Target, a BSD domain-containing protein from Bacillota (possibly one domain of it): MRREFEINGCIEVPMELSEDEFWDKFIDFVESNNWYFGGGIREIIDGFYINDDGTKGENCLDEDFRILILKNQRDKALELYMGIINNDLNEAEIYIENLSKSM

Starting nanobody: DVQLVESGGGSVQAGGSLRLSCAASGRTVLIKEMAWFRQAPGKEREFVVAIDRLRDTTSYADSVKGRFTISVDNAKDTVYLQMNSLKPEDTAVYYCAARAYFNLGRGRYDYWGLGTQVTVSS

Computed backbone of the complex, before any changes:
């Protein structure tokens, strides 16, 4: 019999703390308790996952926008984009249209 | 800005039930997660339950699992806390809280209600 906890969330750290420094601290904590962690780490800068080469990857909020689109709440998806990403209706409409096509 | 207003508090005998409501108003589209906290006299405020509004994923404090159920009505921007099998230990002021998208991963809540009293007598 084993007990596991699944953790879902993000940790905000000072900008000067590198991914490697954070990971070292986290793994030290886990191993010092004789625990096991199976998983990975992803860096997020200003709402975007960061690729291994340091470039911006996908928007980490895409799933919430997909949910709104699937519920036929396009107006709420546009309002959310404009409220948390950029207050530009044309940009929001392009984003939601592209996301809809990829679904 | 977001405002939260709790209702439904009151007095009940042990083993009874109460249903709390928390109505959100203002820029509610920005709310990612809503939660209930409680604070008994002389104690620190403690987490009770949270719900992600769009994903409907919930987390409950161990002390309330199986007795309390959170739900959301996104059309009314309202969350509900159904509290069953109430115990005297559940006596507290219950606070509604909300976390916005721009504070994801910070472990803190941006908006708080004024609270509603729940009293469970023996």
């Amino acid at each position: 019999m084993r007990r596991e906890f699944e953790i879902n969330g993000c940790i905000e750290v000072p900008m000067e703390l590198s991914e490697d420094e954070f990971w070292d601290k986290f793994i030290d904590f886990v191993e010092s308790n004789n625990w096991y962690f199976g998983g990975g780490i992803r860096e997020i800068i200003d709402g975007f996952y960061i690729n291994d080469d340091g470039t911006k990857g996908e928007n980490c909020l895409d799933e919430d926008f997909r949910i709104l689109i699937l519920k036929n709440q396009r107006d709420k998806a546009l309002e959310l984009y404009m409220g948390i990403i950029n207050n530009d209706l044309n940009e929001a409409e392009i984003y939601i249209e592209n996301l809809s096509k990829s679904m | 800005d977001v405002q939260l207003v709790e209702s439904g508090g009151g007095s009940v005998q042990a083993g009874g039930s109460l249903r709390l409501s928390c109505a959100a108003s203002g820029r509610t589209v920005l709310i990612k997660e809503m939660a209930w906290f409680r604070q008994a006299p002389g104690k620190e405020r403690e987490f009770v339950v949270a719900i992600d509004r769009l994903r409907d994923t919930t987390s409950y404090a161990d002390s309330v699992k199986g007795r309390f159920t959170i739900s959301v009505d996104n059309a009314k921007d309202t969350v509900y806390l159904q509290m069953n099998s109430l115990k005297p230990e559940d006596t507290a002021v219950y606070y509604c809280a909300a976390r916005a998208y721009f504070n994801l991963g910070r472990g803190r809540y941006d908006y708080w209600g004024l609270g509603t009293q729940v009293t469970v007598s023996s």

The site combines target helices bearing Asp64, Ile67, Leu68, Lys71, Glu79, Leu80, Gly83 and Ile84 with target loops around Cys10, Glu12, Gly47 and Leu61. Numbering is sequential along each chain, without an antibody scheme. Every structure and binding outcome here comes from prediction, and nothing was measured.

Each mutant carries substitutions in the nanobody and is compared with the incumbent, the best design so far. The first incumbent is the starting nanobody, which the model cannot place reliably on the target.

The first mutant changes Arg55 to Tyr in CDR2 and Gly105 to Arg in CDR3. Predicted affinity decreases. With both placements uncertain, contacts cannot explain why.

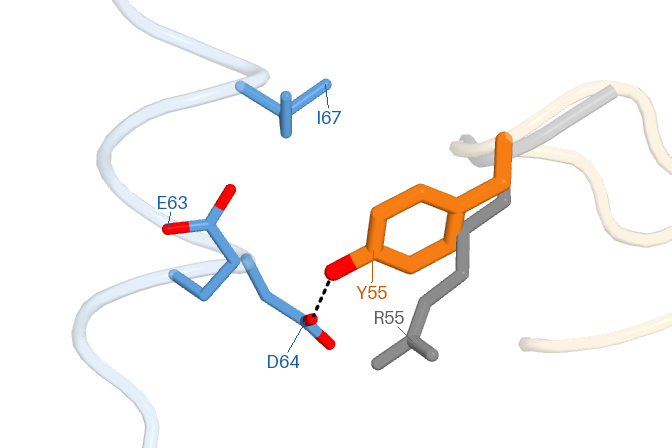
Arg55 to Tyr near target Glu63, Asp64 and Ile67, with the old side chain gray, the new one orange and the target's residues blue. Only one of the repeated predictions is pictured each time, with dashes for its possible hydrogen bonds; the discussion ignores those that don't recur across predictions.

In CDR1, where contacts are also unknown, Val29 to Ile is paired with Leu30 to Ala. The result is a predicted loss, again without a dependable pose.

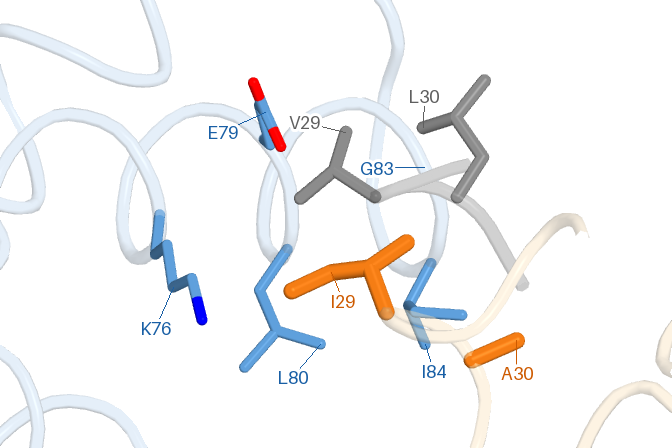
Val29 to Ile and Leu30 to Ala near target Glu79, Leu80 and Gly83.

Leu30 to Met and Arg55 to Lys keep a hydrophobic side chain and a positive charge, respectively. The mutant ranks about level, its placement is still unclear, and the incumbent stays.

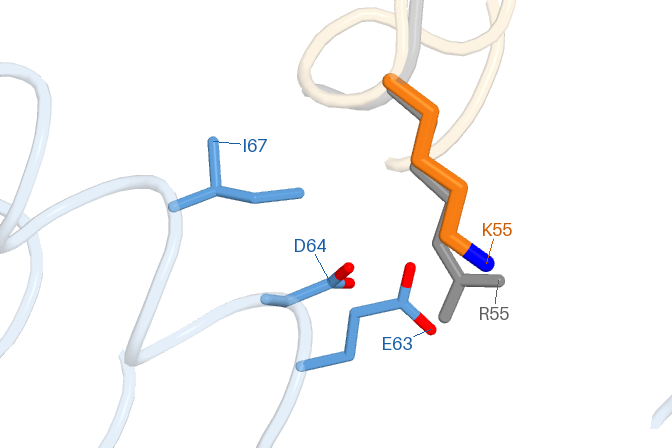
Arg55 to Lys near target Glu63, Asp64 and Ile67.

Val29 to Lys adds a charge to CDR1, while Gly105 to Thr adds a small polar side chain to CDR3. Predicted binding is weaker, with no trustworthy pose to interpret.

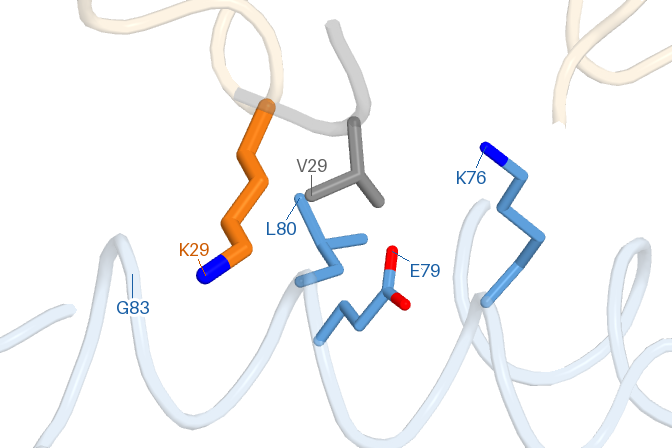
Val29 to Lys near target Lys76, Glu79 and Leu80.

Arg55 to Lys returns, now with Phe102 to Ile and Gly105 to Ile in CDR3. Predicted affinity increases, and this mutant becomes the incumbent. A credible pose emerges: Lys55 lies against target Ile67 and forms a salt bridge with Glu63, Ile105 rests on target Cys10 and Glu12, and Ile102 has no consistent partner. Ile105 plausibly supplies a contact surface that glycine lacks, although the three substitutions share the credit.

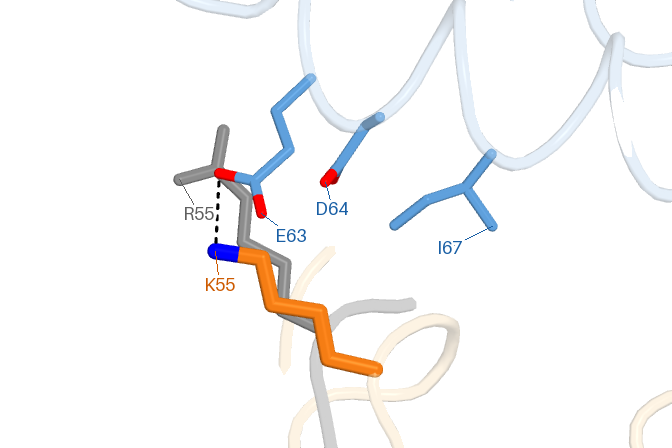
Arg55 to Lys beside target Glu63, Asp64 and Ile67.

The next mutant combines Val29 to His, Leu30 to His and Leu54 to Asn. Val29 touches target Glu79 and Leu80, Leu30 touches Gly83, and Leu54 covers Asp64, Ile67 and Leu68 while making a backbone hydrogen bond to Lys71. The predicted loss is large, and the pose becomes uncertain. Making three hydrophobic contacts polar at once probably costs too much packing.

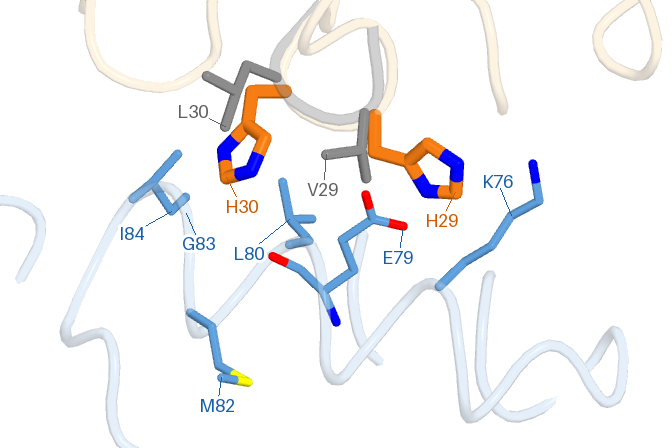
Val29 to His and Leu30 to His, overlaid on the earlier pose near target Glu79, Leu80 and Gly83.

Tyr101 to Leu replaces a ring that contacts target Leu61, Leu80 and Ile84 and hydrogen-bonds to Asp64. With it comes Arg106 to Leu, at a position without lasting contacts. The mutant ranks lower and cannot be placed reliably. Leucine remains hydrophobic, but the flat ring and its hydroxyl may be missed.

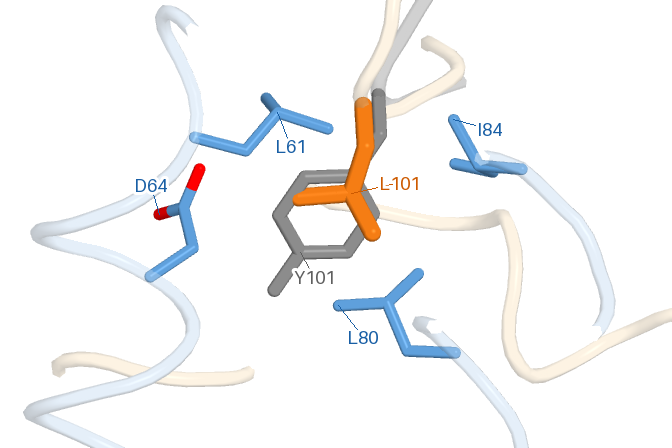
Tyr101 to Leu among target Leu61, Asp64, Leu80 and Ile84.

Leu54 to Thr shortens the residue over target Ile67 and Leu68, and Leu104 to Pro alters one touching target Ile44 and Cys60. Predicted affinity decreases, leaving the pose in doubt. Threonine may cover too little, or proline may constrain CDR3 unfavorably.

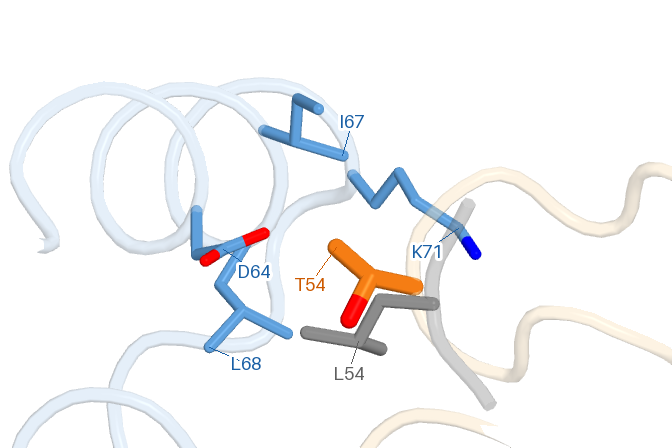
Leu54 to Thr beside target Asp64, Ile67, Leu68 and Lys71.

Tyr101 to Trp and Ile105 to Phe enlarge two side chains, one by target Leu80 and Ile84, the other by Cys10 and Glu12. Predicted binding is much weaker, and no reliable pose remains. Either ring could be the wrong shape for its place.

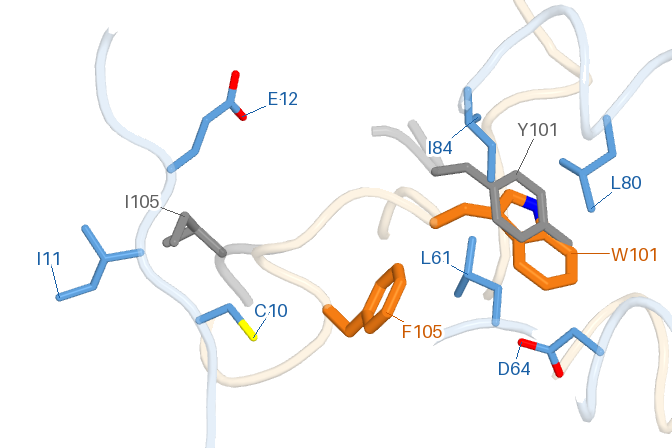
Tyr101 to Trp and Ile105 to Phe, with target Cys10, Glu12, Asp64, Leu80 and Ile84.

Lys55 to Arg restores the original residue beside target Glu63 and Ile67, and Arg99 to Gly removes a side chain with no stable target partner. A predicted loss follows, with an uncertain placement. Glycine might loosen CDR3, but the two effects cannot be separated.

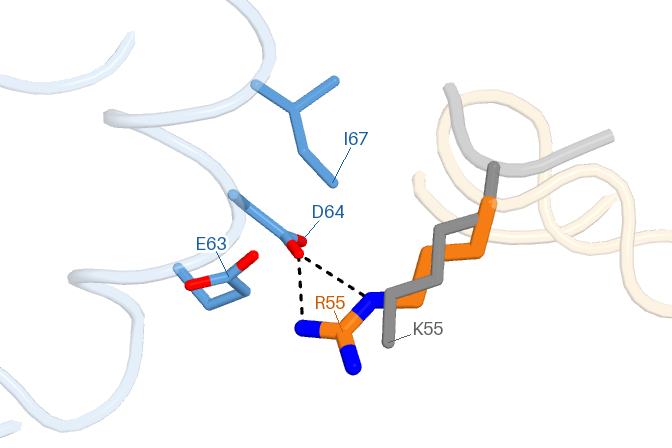
Lys55 to Arg near target Glu63, Asp64 and Ile67.

Leu30 to Lys changes the residue against target Gly83, while Ala100 to Glu puts a charge at a position with no steady contact. The predicted gain is large, making this the new incumbent. Yet Lys30 only grazes target Ile84, and Glu100 finds no regular partner.

The benefit may come from a small shift of the interface. Nanobody Arg27 now hydrogen-bonds to the backbone of target Gly83, nanobody Asp56 forms a salt bridge with target Lys71, and nanobody Ile102 reaches target Gly47. Nanobody Asp52 also escapes a like-charge encounter with target Asp64, although Lys55 loses its link to target Glu63.

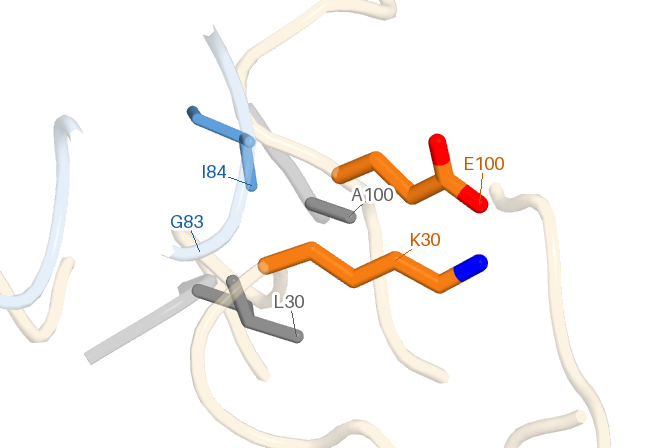
Leu30 to Lys and Ala100 to Glu, with target Gly83 and Ile84.

Three conservative substitutions follow: Val29 to Ile by target Glu79 and Leu80, Lys55 to Arg by Ile67, and Ile105 to Leu by Cys10 and Glu12. Predicted affinity decreases sharply. Ile29 and Leu105 keep the same partners, and Arg55 even adds contact with target Glu63 and a salt bridge to Asp64, so the contacts leave the drop unexplained.

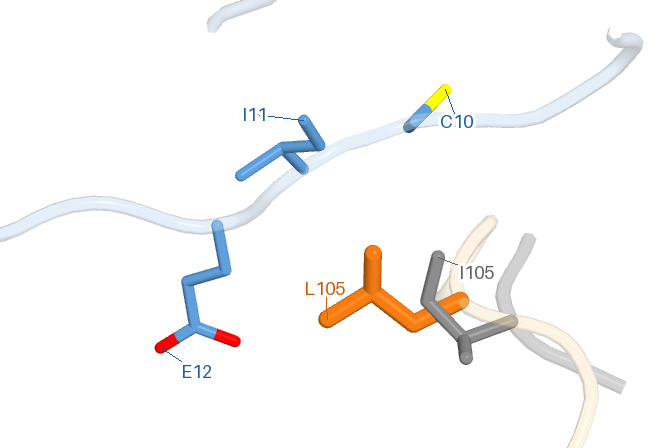
Ile105 to Leu beside target Cys10, Ile11 and Glu12.

Leu54 to Gly removes the side chain over target Asp64, Ile67 and Leu68, and Ile102 to Phe enlarges the one against target Asp46 and Gly47. The mutant ranks far lower. Gly54 retains only the backbone bond to target Lys71, while Phe102 spreads across target Gly47, Cys60, Leu61, Ile84 and Ile85. That wider reach apparently cannot replace the leucine's packing, and may itself be unhelpful.

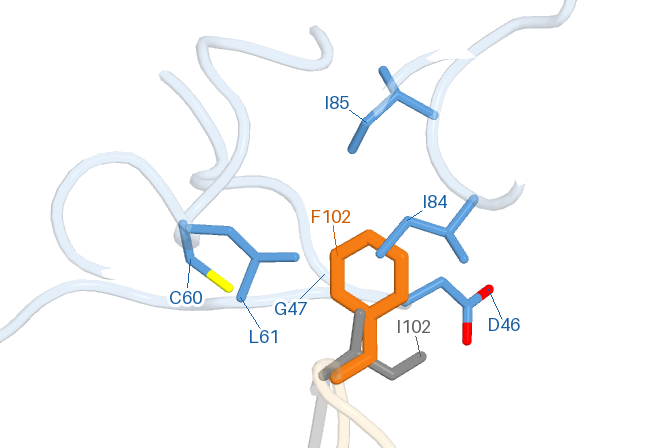
Ile102 to Phe among target Gly47, Cys60, Leu61, Ile84 and Ile85.

Arg27 to Gln alters the hydrogen-bond partner of target Gly83, and Tyr101 to Arg replaces the ring against target Leu61, Asp64, Leu80 and Ile84. There is a large predicted loss. Gln27 makes no lasting contact, and Arg101 bridges to target Asp64 but leaves Ile84. Nanobody Lys55 regains its salt bridge, while Asp56 loses its own and Leu54 slips off target Ile67. Charge pairing seems a poor trade for this packing and hydrogen bonding.

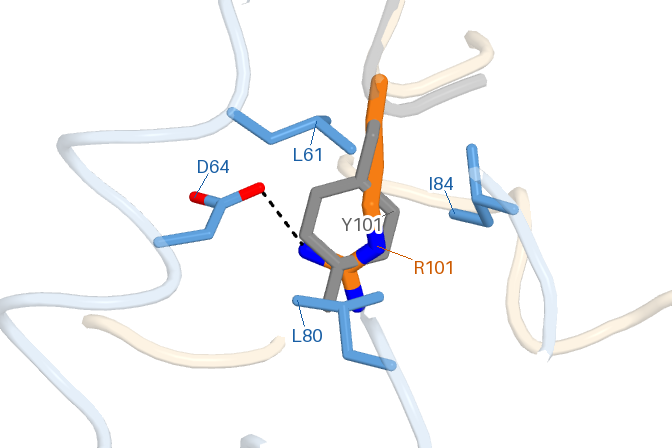
Tyr101 to Arg among target Leu61, Asp64, Leu80 and Ile84.

Val29 to Ile, against target Glu79 and Leu80, is now combined with Arg53 to Tyr, at a CDR2 position with no consistent contact. Predicted binding is stronger, and the mutant takes over as incumbent. Ile29 keeps both partners, and Tyr53 brushes target Lys76. Fuller packing or less positive charge near the target's lysines could help. Both earlier mutants with Ile29 ranked lower, so it cannot be credited alone.

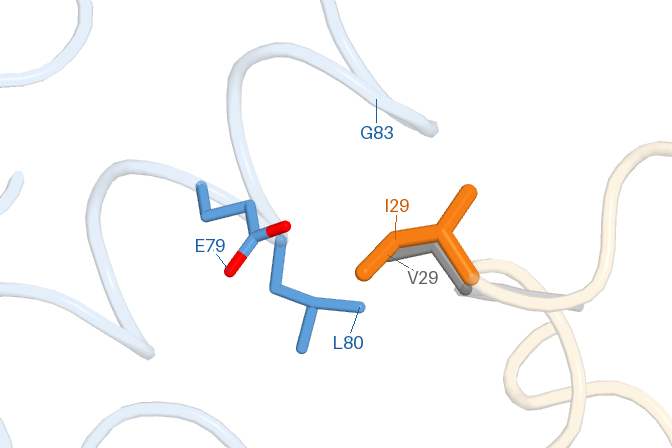
Val29 to Ile beside target Glu79, Leu80 and Gly83.

Ile29 to Leu and Tyr53 to Glu revisit those positions, by target Glu79 and Leu80 and by Lys76, respectively. Predicted affinity decreases. Leu29 has the same neighbors, and Glu53 only skims target Lys71 without forming a salt bridge. These small differences offer no clear cause.

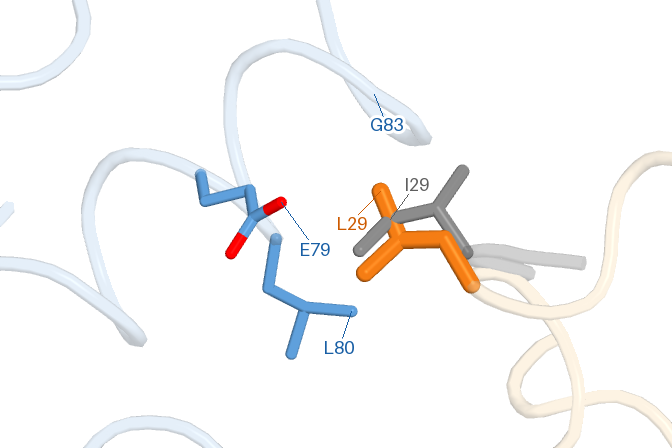
Ile29 to Leu beside target Glu79, Leu80 and Gly83.

The next mutant changes Ile29 to Trp by target Glu79 and Leu80, Lys32 to Arg at a salt bridge with Asp64, and Tyr101 to His against Asp64, Leu80 and Ile84. It ranks far lower. Trp29 extends to target Gly83 and Ile84, Arg32 keeps the bridge, and His101 hydrogen-bonds to Asp64 but loses Ile84. Nanobody Arg27 also lets go of target Gly83, and Leu54 of Leu68, suggesting that the bulky tryptophan may displace useful contacts.

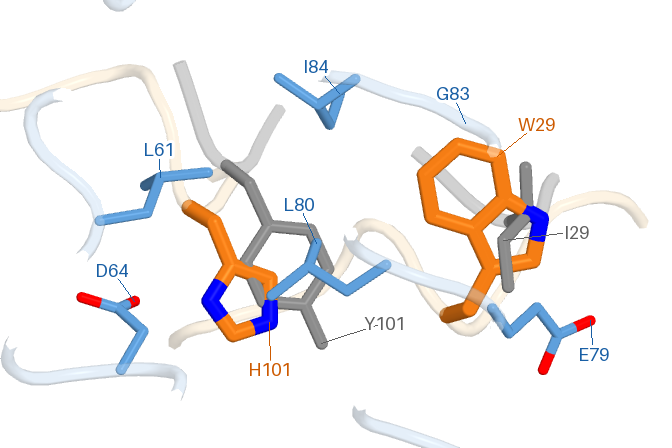
Tyr101 to His and Ile29 to Trp, with target Asp64, Glu79, Leu80 and Ile84.

Arg27 to Gln, Ile29 to Asn and Tyr101 to Ile all affect residues along the target helix running from Glu79 to Ile84. Predicted binding is much weaker. Gln27 again loses the bond to target Gly83, Asn29 scarcely reaches Leu80, and nanobody Leu54 leaves Ile67. Ile101 keeps the tyrosine's partners and adds target Leu61, so the weakened CDR1 contacts are a plausible cause.

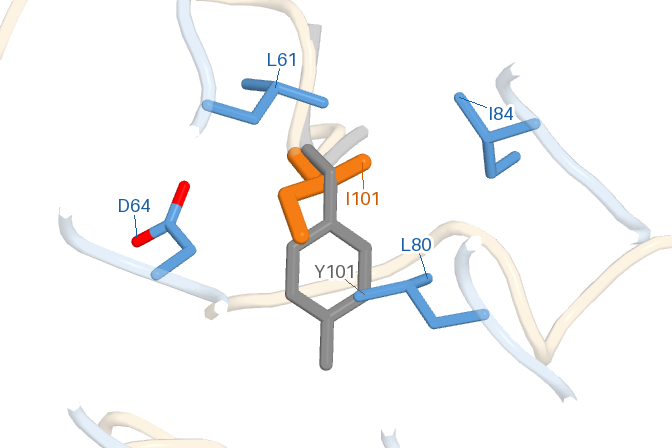
Tyr101 to Ile among target Leu61, Asp64, Leu80 and Ile84.

Asp56 to Asn neutralizes the partner of target Lys71, and Ile102 to Asp puts a negative charge against target Asp46 and Gly47. The predicted loss is large, and the model can no longer place the nanobody with confidence. A broken salt bridge and repulsion from target Asp46 are both reasonable explanations.

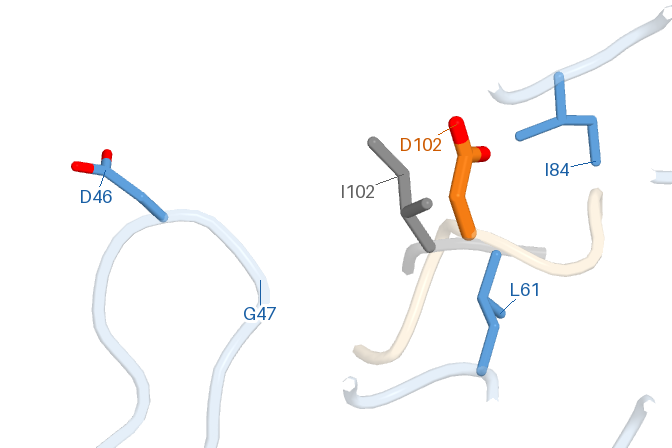
Ile102 to Asp near target Asp46, Gly47, Leu61 and Ile84.

The best design overall carries Val29 to Ile, Leu30 to Lys, Arg53 to Tyr, Arg55 to Lys, Ala100 to Glu, Phe102 to Ile and Gly105 to Ile. It ranks far above the start, with a confidently modelled interface.

Final nanobody: DVQLVESGGGSVQAGGSLRLSCAASGRTIKIKEMAWFRQAPGKEREFVVAIDYLKDTTSYADSVKGRFTISVDNAKDTVYLQMNSLKPEDTAVYYCAAREYINLIRGRYDYWGLGTQVTVSS

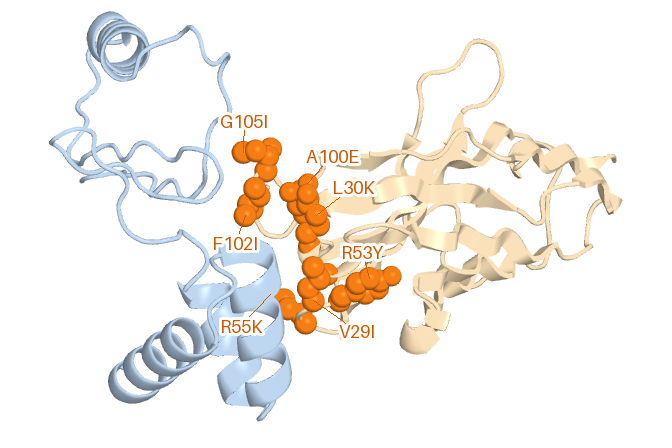
The final complex, with the target pale blue, the nanobody pale orange and side chains that differ from the start as orange spheres.

Against this target, the predictions favor hydrophobic contacts of moderate size across both helices and the neighboring loops. Nanobody Leu54 covers target Ile67 and Leu68, Ile29 meets Glu79 and Leu80, and Tyr101 spans Asp64, Leu80 and Ile84. On the target loops, nanobody Ile102 rests against Asp46 and Gly47, Leu104 against Cys10 and Cys60, and Ile105 against Cys10 and Glu12.

Around these, the favored design pairs nanobody Lys32 with target Asp64, Asp56 with Lys71 and Arg108 with Glu12. Its Arg27 hydrogen-bonds to the backbone of target Gly83, and its Lys55 lies along target Ile67. Nanobody Lys30 and Glu100 are worth keeping together despite making little direct contact.

The predictions argue against small or polar residues at nanobody position 54, polar or very bulky ones at 29, replacing Tyr101 or Arg27, and an acid at 102. Since every substitution was tested alongside others, these preferences are inferences. An extra contact or salt bridge does not guarantee a predicted gain, and should be weighed against what the rest of the interface loses.